Q: A methionine on one of the target's helices lies against the binder's hydrophobic face. The target is a lysozyme inhibitor LprI N-terminal domain-containing protein from Comamonadaceae, and the binder is a 75-residue helical minibinder.

Target sequence: MGLLRHCLPAVLCLAAAAAGAQQQPADRFPAAAMSFLGTELPAMEAAVAARDRDYFEEAMGRMLDFSGSWGFKSQDNPALVRFPMCTEAVSDFLVVGMCRIMTTADGCEPGLAARFNANLQKCRELASRQ

Starting binder: SDEGLTPKERRAKRAAELRQQIAELFDAMERLHEKFKGFDGPPSEEEFADFLEGVAAVSKQFFKLGAQLREVASQ

Backbone model:
């Protein structure tokens, strides 16, 4: 009882600080991105099939939260520069899905889905190497 | 400025500039999200098209940065 109480709060605080400094190494970003996309891609497929436009606004919020947790806006985290295929996949999956709902859209350039799929596959490969 | 920088310092400055450009694109995504998160119910087709066009414009800028990101990553 006392050991868990004294160790867990202190260890969690130290582990959170150390984890923030050490568990956010750039090498972990591909696995994190693939975990995020592993959750979102099935939901996006369902939203496309249902033509659920609300999904995309809500999913953007979750994408921004994920990106913020990796320091996309502020940072000394080199993950963004080292793993552009993962960064692009996280940024682009929403456009891919929205372009499947819209019949005409100026932003839906040819090759977008193929580029996304190539980035996704490369990011997946990097995640498996960790 | 680049004057008087060593090659290592120039690469570091370029990496910082790329991170700043990425940050600006995610700031643009945040502004788009704020604009469209207040929809009453599902967005209309017109609202959804406007949202798509905004996000696609940022995605296109990420694509233009992609070659630079890959170049830095190969170093």

How are mutations to this binder judged?

A: Each trial is compared with the baseline, the best design so far. All structures and outcomes come from computation, not experiment.

Q: Binder Phe48, in helix 2, rests against target Arg53, Phe56, Met98, Ile101 and Met102. If Phe48Arg goes in, is the complex more or less stable?

A: Far less stable, by prediction. The binder adopts a different pose, with Arg48 touching target Leu64 and forming a salt bridge to Asp65. A charge probably suits the original, mostly hydrophobic patch poorly. The start remains the baseline.

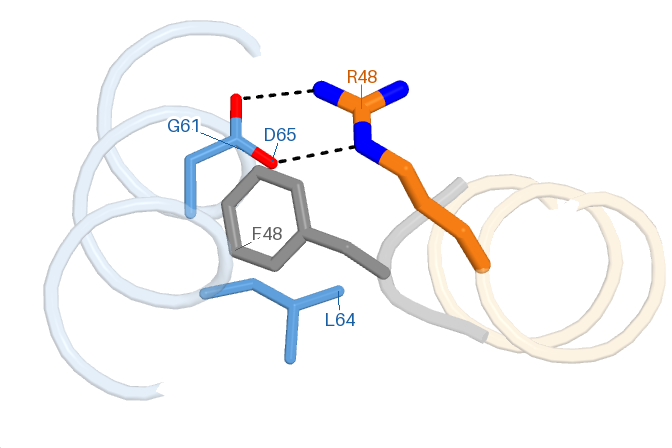
Phe48Arg near target Gly61, Leu64 and Asp65, with the old binder overlaid on the new pose (old side chain gray, new orange, target residues blue). Each close-up shows one of several predicted models, with close polar atoms joined by dashes; the text follows the consensus of the predictions, so the two can differ.

Q: Binder Phe51, also in helix 2, contacts target Phe56, Glu57, Met60 and Met98. Could Phe51Ile give a tighter hold?

A: Yes, a tighter predicted hold, and the mutation joins the baseline. Ile51 keeps only Met98, while binder Phe36 gains target Phe56 and Met60, and binder Val55 loses Met60 and Met98. The smaller side chain may let its neighbors settle more favorably.

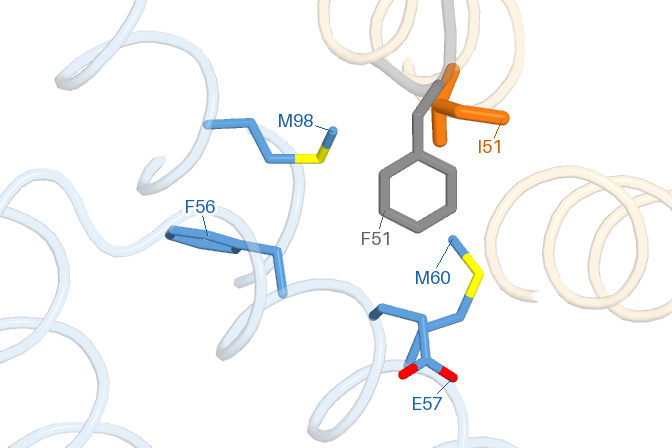
Phe51Ile with target Phe56, Glu57, Met60 and Met98.

Q: Ser44, in the binder's loop, grazes target Arg53. Is binding impaired by Ser44Thr?

A: No, it's predicted to be preserved. Thr44 is just as peripheral to Arg53, so its extra methyl seems to add little. Mutations that merely tie, like this one, are not carried forward.

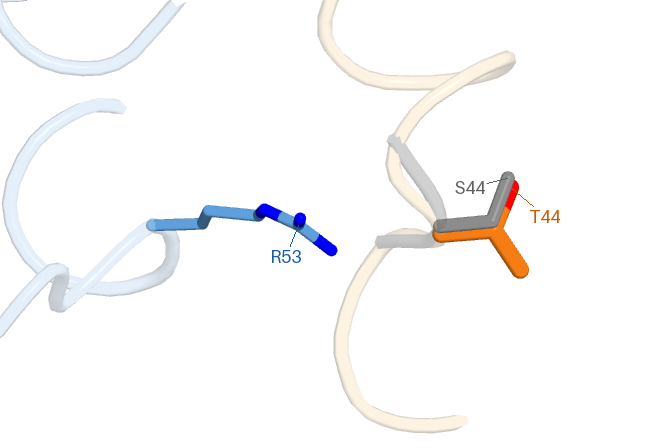
Ser44Thr beside target Arg53.

Q: Binder Ala23, in helix 1, lies against target Lys73. How does binding shift, if at all, with Ala23Val?

A: It doesn't shift appreciably in the model. Val23 still meets Lys73. Binder Ile22 gains target Val81 while binder Glu30 loses its packing against Lys73, perhaps an even trade.

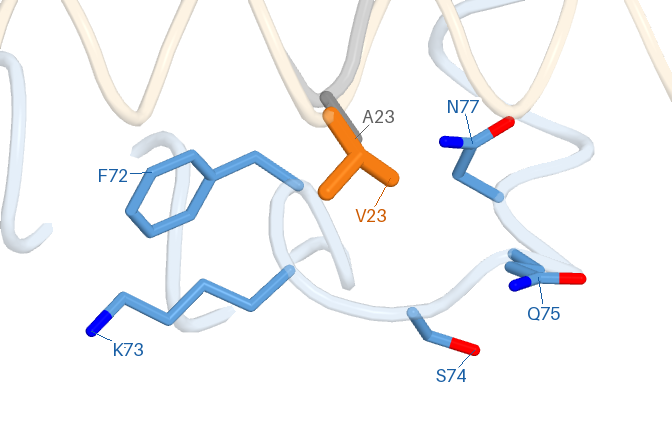
Ala23Val with target Phe72, Lys73, Ser74, Gln75 and Asn77.

Q: Binder Glu30, in helix 1, touches target Leu64 and forms a salt bridge with Lys73. Does binding get worse or better with Glu30Asp?

A: Most likely neither, as computed. The shorter Asp30 loses Leu64 but keeps the salt bridge, which may be enough here.

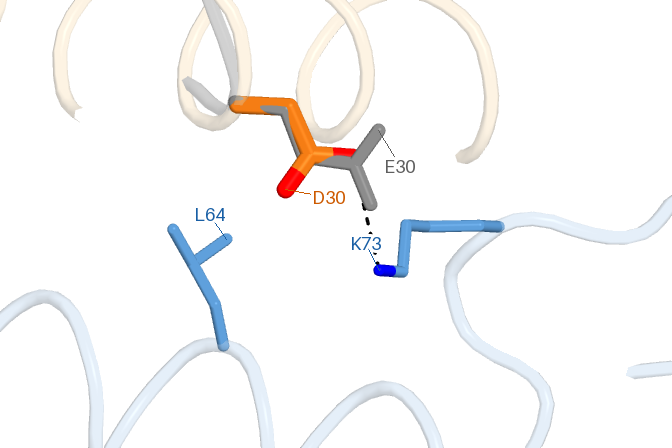
Glu30Asp with target Leu64 and Lys73.

Q: Binder Glu45, in helix 2, only brushes target Arg53, Met102 and Thr103. Is binding diminished in the Glu45Asp variant?

A: No, predicted binding is about level. Asp45 forms a salt bridge with Arg53, and the backbone of binder Ser44 hydrogen-bonds to that same arginine. The contacts don't explain the lack of gain.

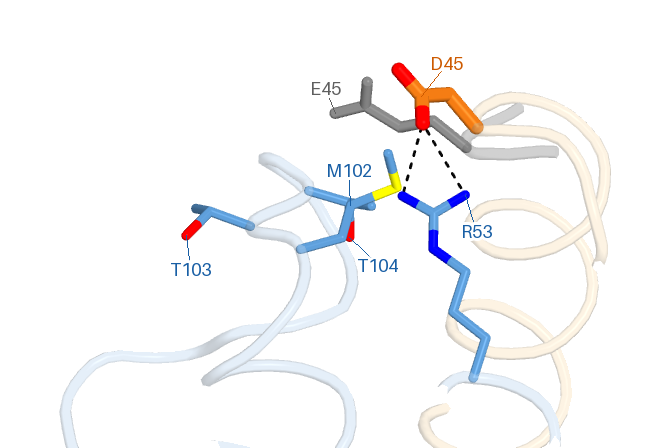
Glu45Asp with target Arg53, Met102, Thr103 and Thr104.

Q: Binder Ile22, in helix 1, leans on target Leu80. With Ile22Phe, is the complex more or less stable?

A: About equally stable in the prediction. Phe22 meets the same leucine, suggesting that either hydrophobic side chain serves.

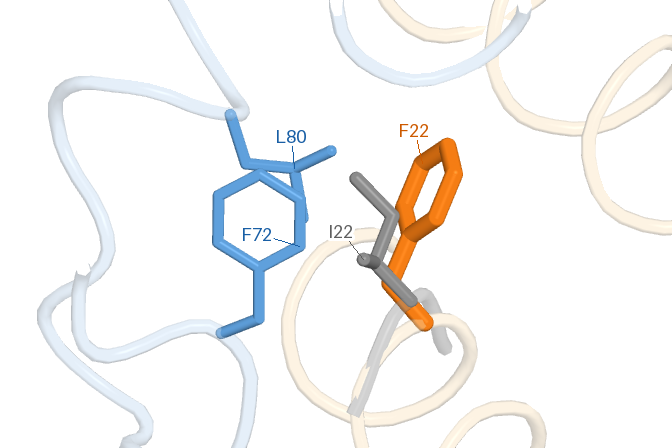
Ile22Phe with target Phe72 and Leu80.

Q: Binder Leu52, in helix 2, nestles among target Val95, Met98, Cys99, Met102 and Cys108. Could Leu52Phe tighten the hold?

A: No, the modelled hold stays similar. Phe52 keeps those partners and adds target Gly107. The patch apparently accommodates a ring without rewarding it.

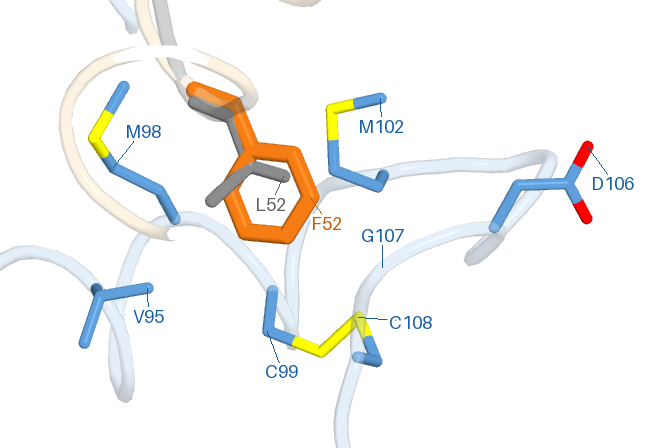
Leu52Phe with target Val95, Met98, Cys99, Met102, Gly107 and Cys108.

Q: Binder Phe48 still sits against target Arg53, Phe56, Met98, Ile101 and Met102. Is binding impaired by Phe48Asp?

A: Yes, predicted binding is severely impaired, so Phe48 stays. Asp48 forms a salt bridge with Arg53 but gives up the hydrophobic partners. Contacts also shift elsewhere, with binder Phe36 leaving target Phe56. A charge pair probably cannot replace the nonpolar surface that the ring covers.

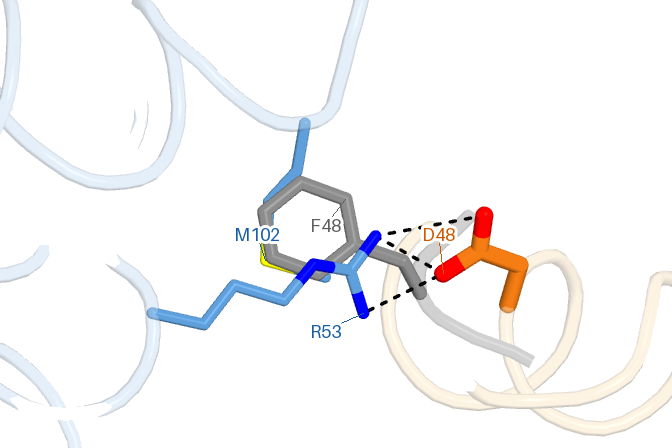
Phe48Asp near target Arg53 and Met102, with the old binder overlaid on the new pose.

Q: Pro42, in the binder's loop, hardly reaches target Asp54. Can you tell me how binding shifts with Pro42Val?

A: It doesn't shift much, by prediction. Val42 skims target Arg53 and Asp54, and binder Pro43 loses its packing against Arg53. Position 42 seems too marginal for this swap to matter.

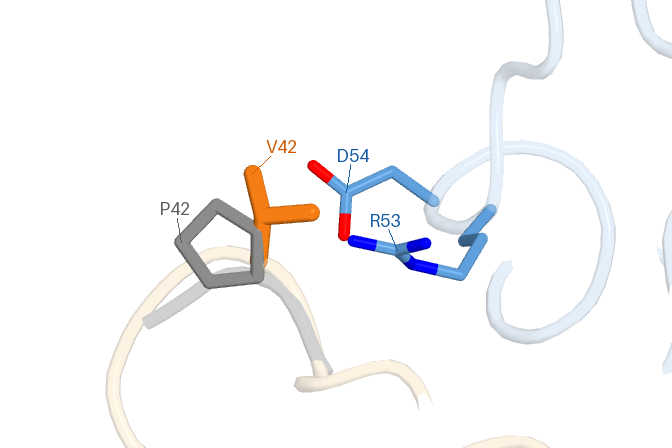
Pro42Val with target Arg53 and Asp54.

Q: Binder Phe26, in helix 1, contacts target Met63, Ser67, Phe72 and Thr87. Is binding worse or better with Phe26Asp?

A: Most likely neither, according to the model. Asp26 hydrogen-bonds to Ser67 and touches target Lys73, while several contacts rearrange elsewhere. The polar interaction may offset the loss of the ring.

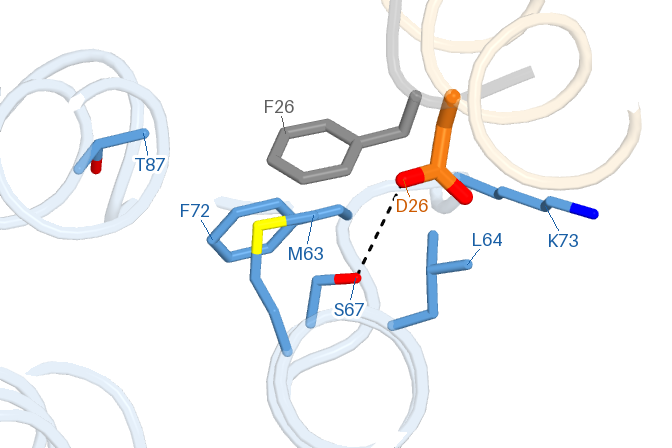
Phe26Asp with target Met63, Leu64, Ser67, Phe72, Lys73 and Thr87.

Q: Binder Ala49, in helix 2, touches target Met102. Does Ala49Leu diminish binding?

A: No, computed binding is about unchanged. Leu49 reaches target Ala105 as well, while binder Arg19 loses its packing against target Gln75. Extra bulk beside this target loop appears to offer little.

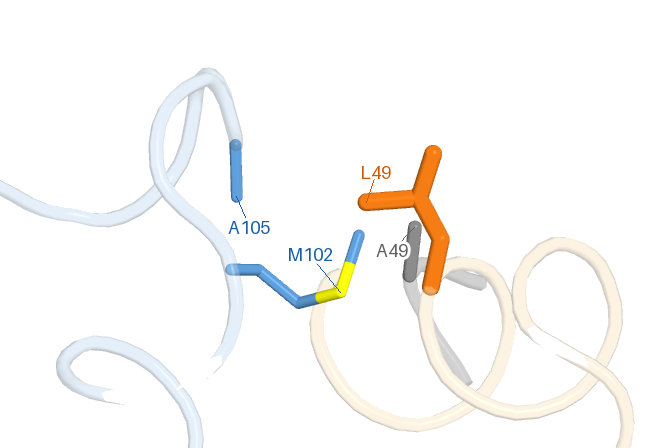
Ala49Leu with target Met102 and Ala105.

Q: Binder Phe63, in helix 2, lies against target Arg115. If Phe63Arg goes in, is the complex more or less stable?

A: More stable, by prediction, making Phe51Ile/Phe63Arg the baseline. Arg63 touches target Glu88 and Arg115 and forms a salt bridge with Glu109. The acidic neighbors plausibly outweigh repulsion from Arg115. Among other shifts, binder Met29 gains target Met63 and Leu64, which may contribute.

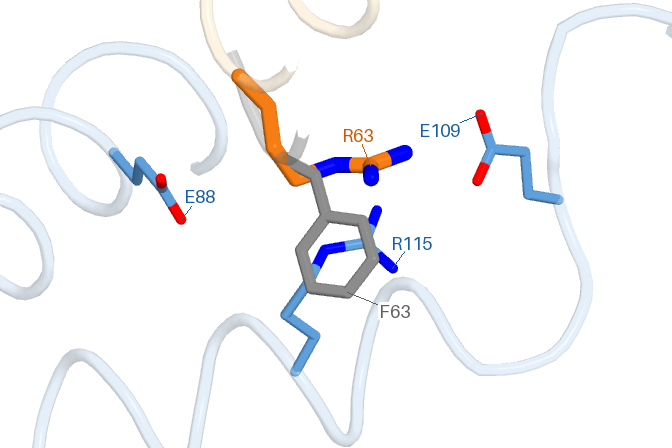
Phe63Arg with target Glu88, Glu109 and Arg115.

Q: Binder Ala73, near the end of helix 2, meets target Val81. Could Ala73Gly give a tighter hold?

A: No, the expected hold stays similar. Gly73 has no consistent target contact, and binder Glu45 gains a hydrogen bond to target Thr103. The alanine's methyl seems dispensable.

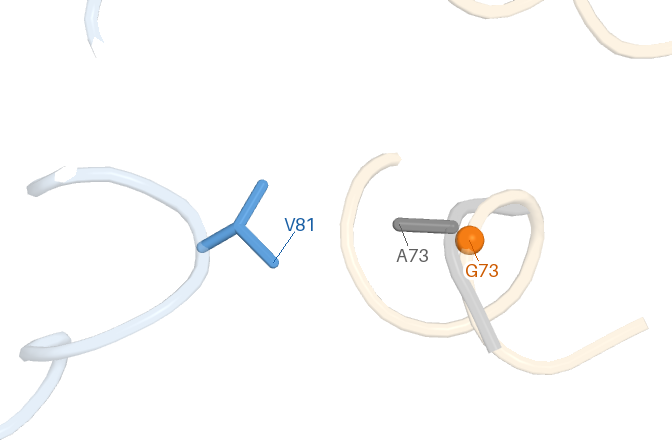
Ala73Gly beside target Val81.

Q: Binder Arg63 pairs with target Glu109 and touches Glu88 and Arg115. Is binding impaired by Arg63Trp?

A: Yes, impaired in the prediction, so Arg63 stays. Trp63 contacts only Arg115, as phenylalanine does here. Both aromatics lack the salt bridge, supporting the inference that this spot favors a positive charge.

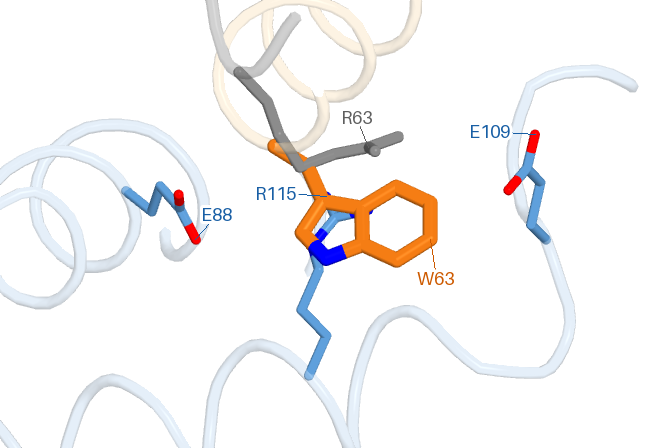
Arg63Trp with target Glu88, Glu109 and Arg115.

Q: Binder Phe48 covers target Arg53, Phe56, Met98, Ile101 and Met102 in this baseline too. How does binding shift, if at all, with Phe48Trp?

A: It doesn't shift appreciably, as computed. Trp48 keeps all those partners. Set beside arginine and aspartate, this suggests that the patch needs a large, mostly nonpolar side chain and accepts either aromatic.

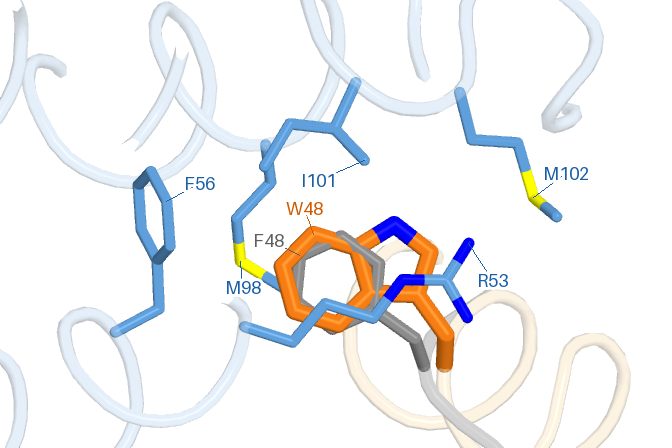
Phe48Trp with target Arg53, Phe56, Met98, Ile101 and Met102.

Q: Binder Lys37, in helix 1, rests on target Glu57. Does binding get worse or better with Lys37Asn?

A: Most likely neither, in the model. Asn37 still touches Glu57. The lysine shows no salt bridge there, which may be why its charge is not missed.

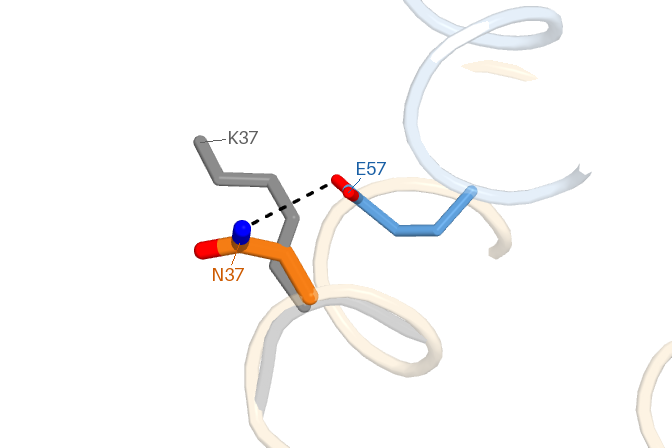
Lys37Asn beside target Glu57.

Q: Binder Phe62, in helix 2, contacts target Phe72, Leu80, Thr87 and Ser91. Is binding diminished in the Phe62Leu variant?

A: No, it is predicted to stay about the same, although Leu62 makes no lasting target contact. Binder Val55 gains target Met60 as binder Phe36 loses it, and binder Ser59 trades a hydrogen bond to the backbone of target Ser91 for one to Asp92. These shifts don't clearly explain the tolerance.

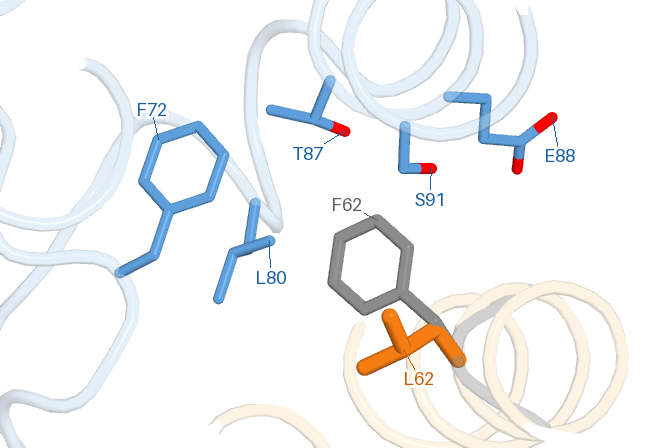
Phe62Leu with target Phe72, Leu80, Thr87, Glu88 and Ser91.

Q: Which design is best overall?

A: Phe51Ile/Phe63Arg, which has a confidently modelled interface and is predicted to bind far better than the start.

Its sequence: SDEGLTPKERRAKRAAELRQQIAELFDAMERLHEKFKGFDGPPSEEEFADILEGVAAVSKQFRKLGAQLREVASQ

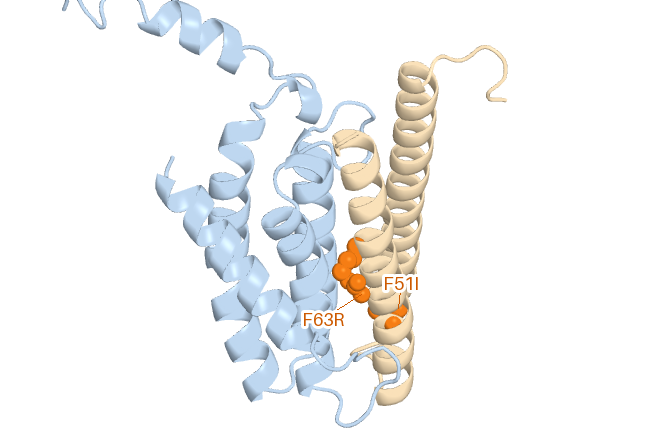
The final complex, with the target pale blue, the binder pale orange and the Phe51Ile/Phe63Arg side chains as orange spheres.

Q: What does this target want from a binder?

A: The predictions favor an aromatic anchor, phenylalanine or tryptophan, at binder position 48, against target Phe56, Met98, Ile101 and Met102. They prefer isoleucine to phenylalanine at 51, beside target Met98, and arginine at 63, within reach of target Glu109. Leucine and phenylalanine serve equally at 52, as do both acids at 30, facing target Lys73. Binder Arg19, His33, Ser59 and Arg70 supply polar contacts, though no trial tests their importance.

The substitutions to avoid are a charged residue at 48, even one that forms a salt bridge, and an aromatic in place of Arg63. Contacts alone are an uncertain guide: added bulk at 22, 23 or 49 brings no predicted gain, and the rings at 26 and 62 can each be replaced with little change, while the ring at 48 appears to anchor the interface.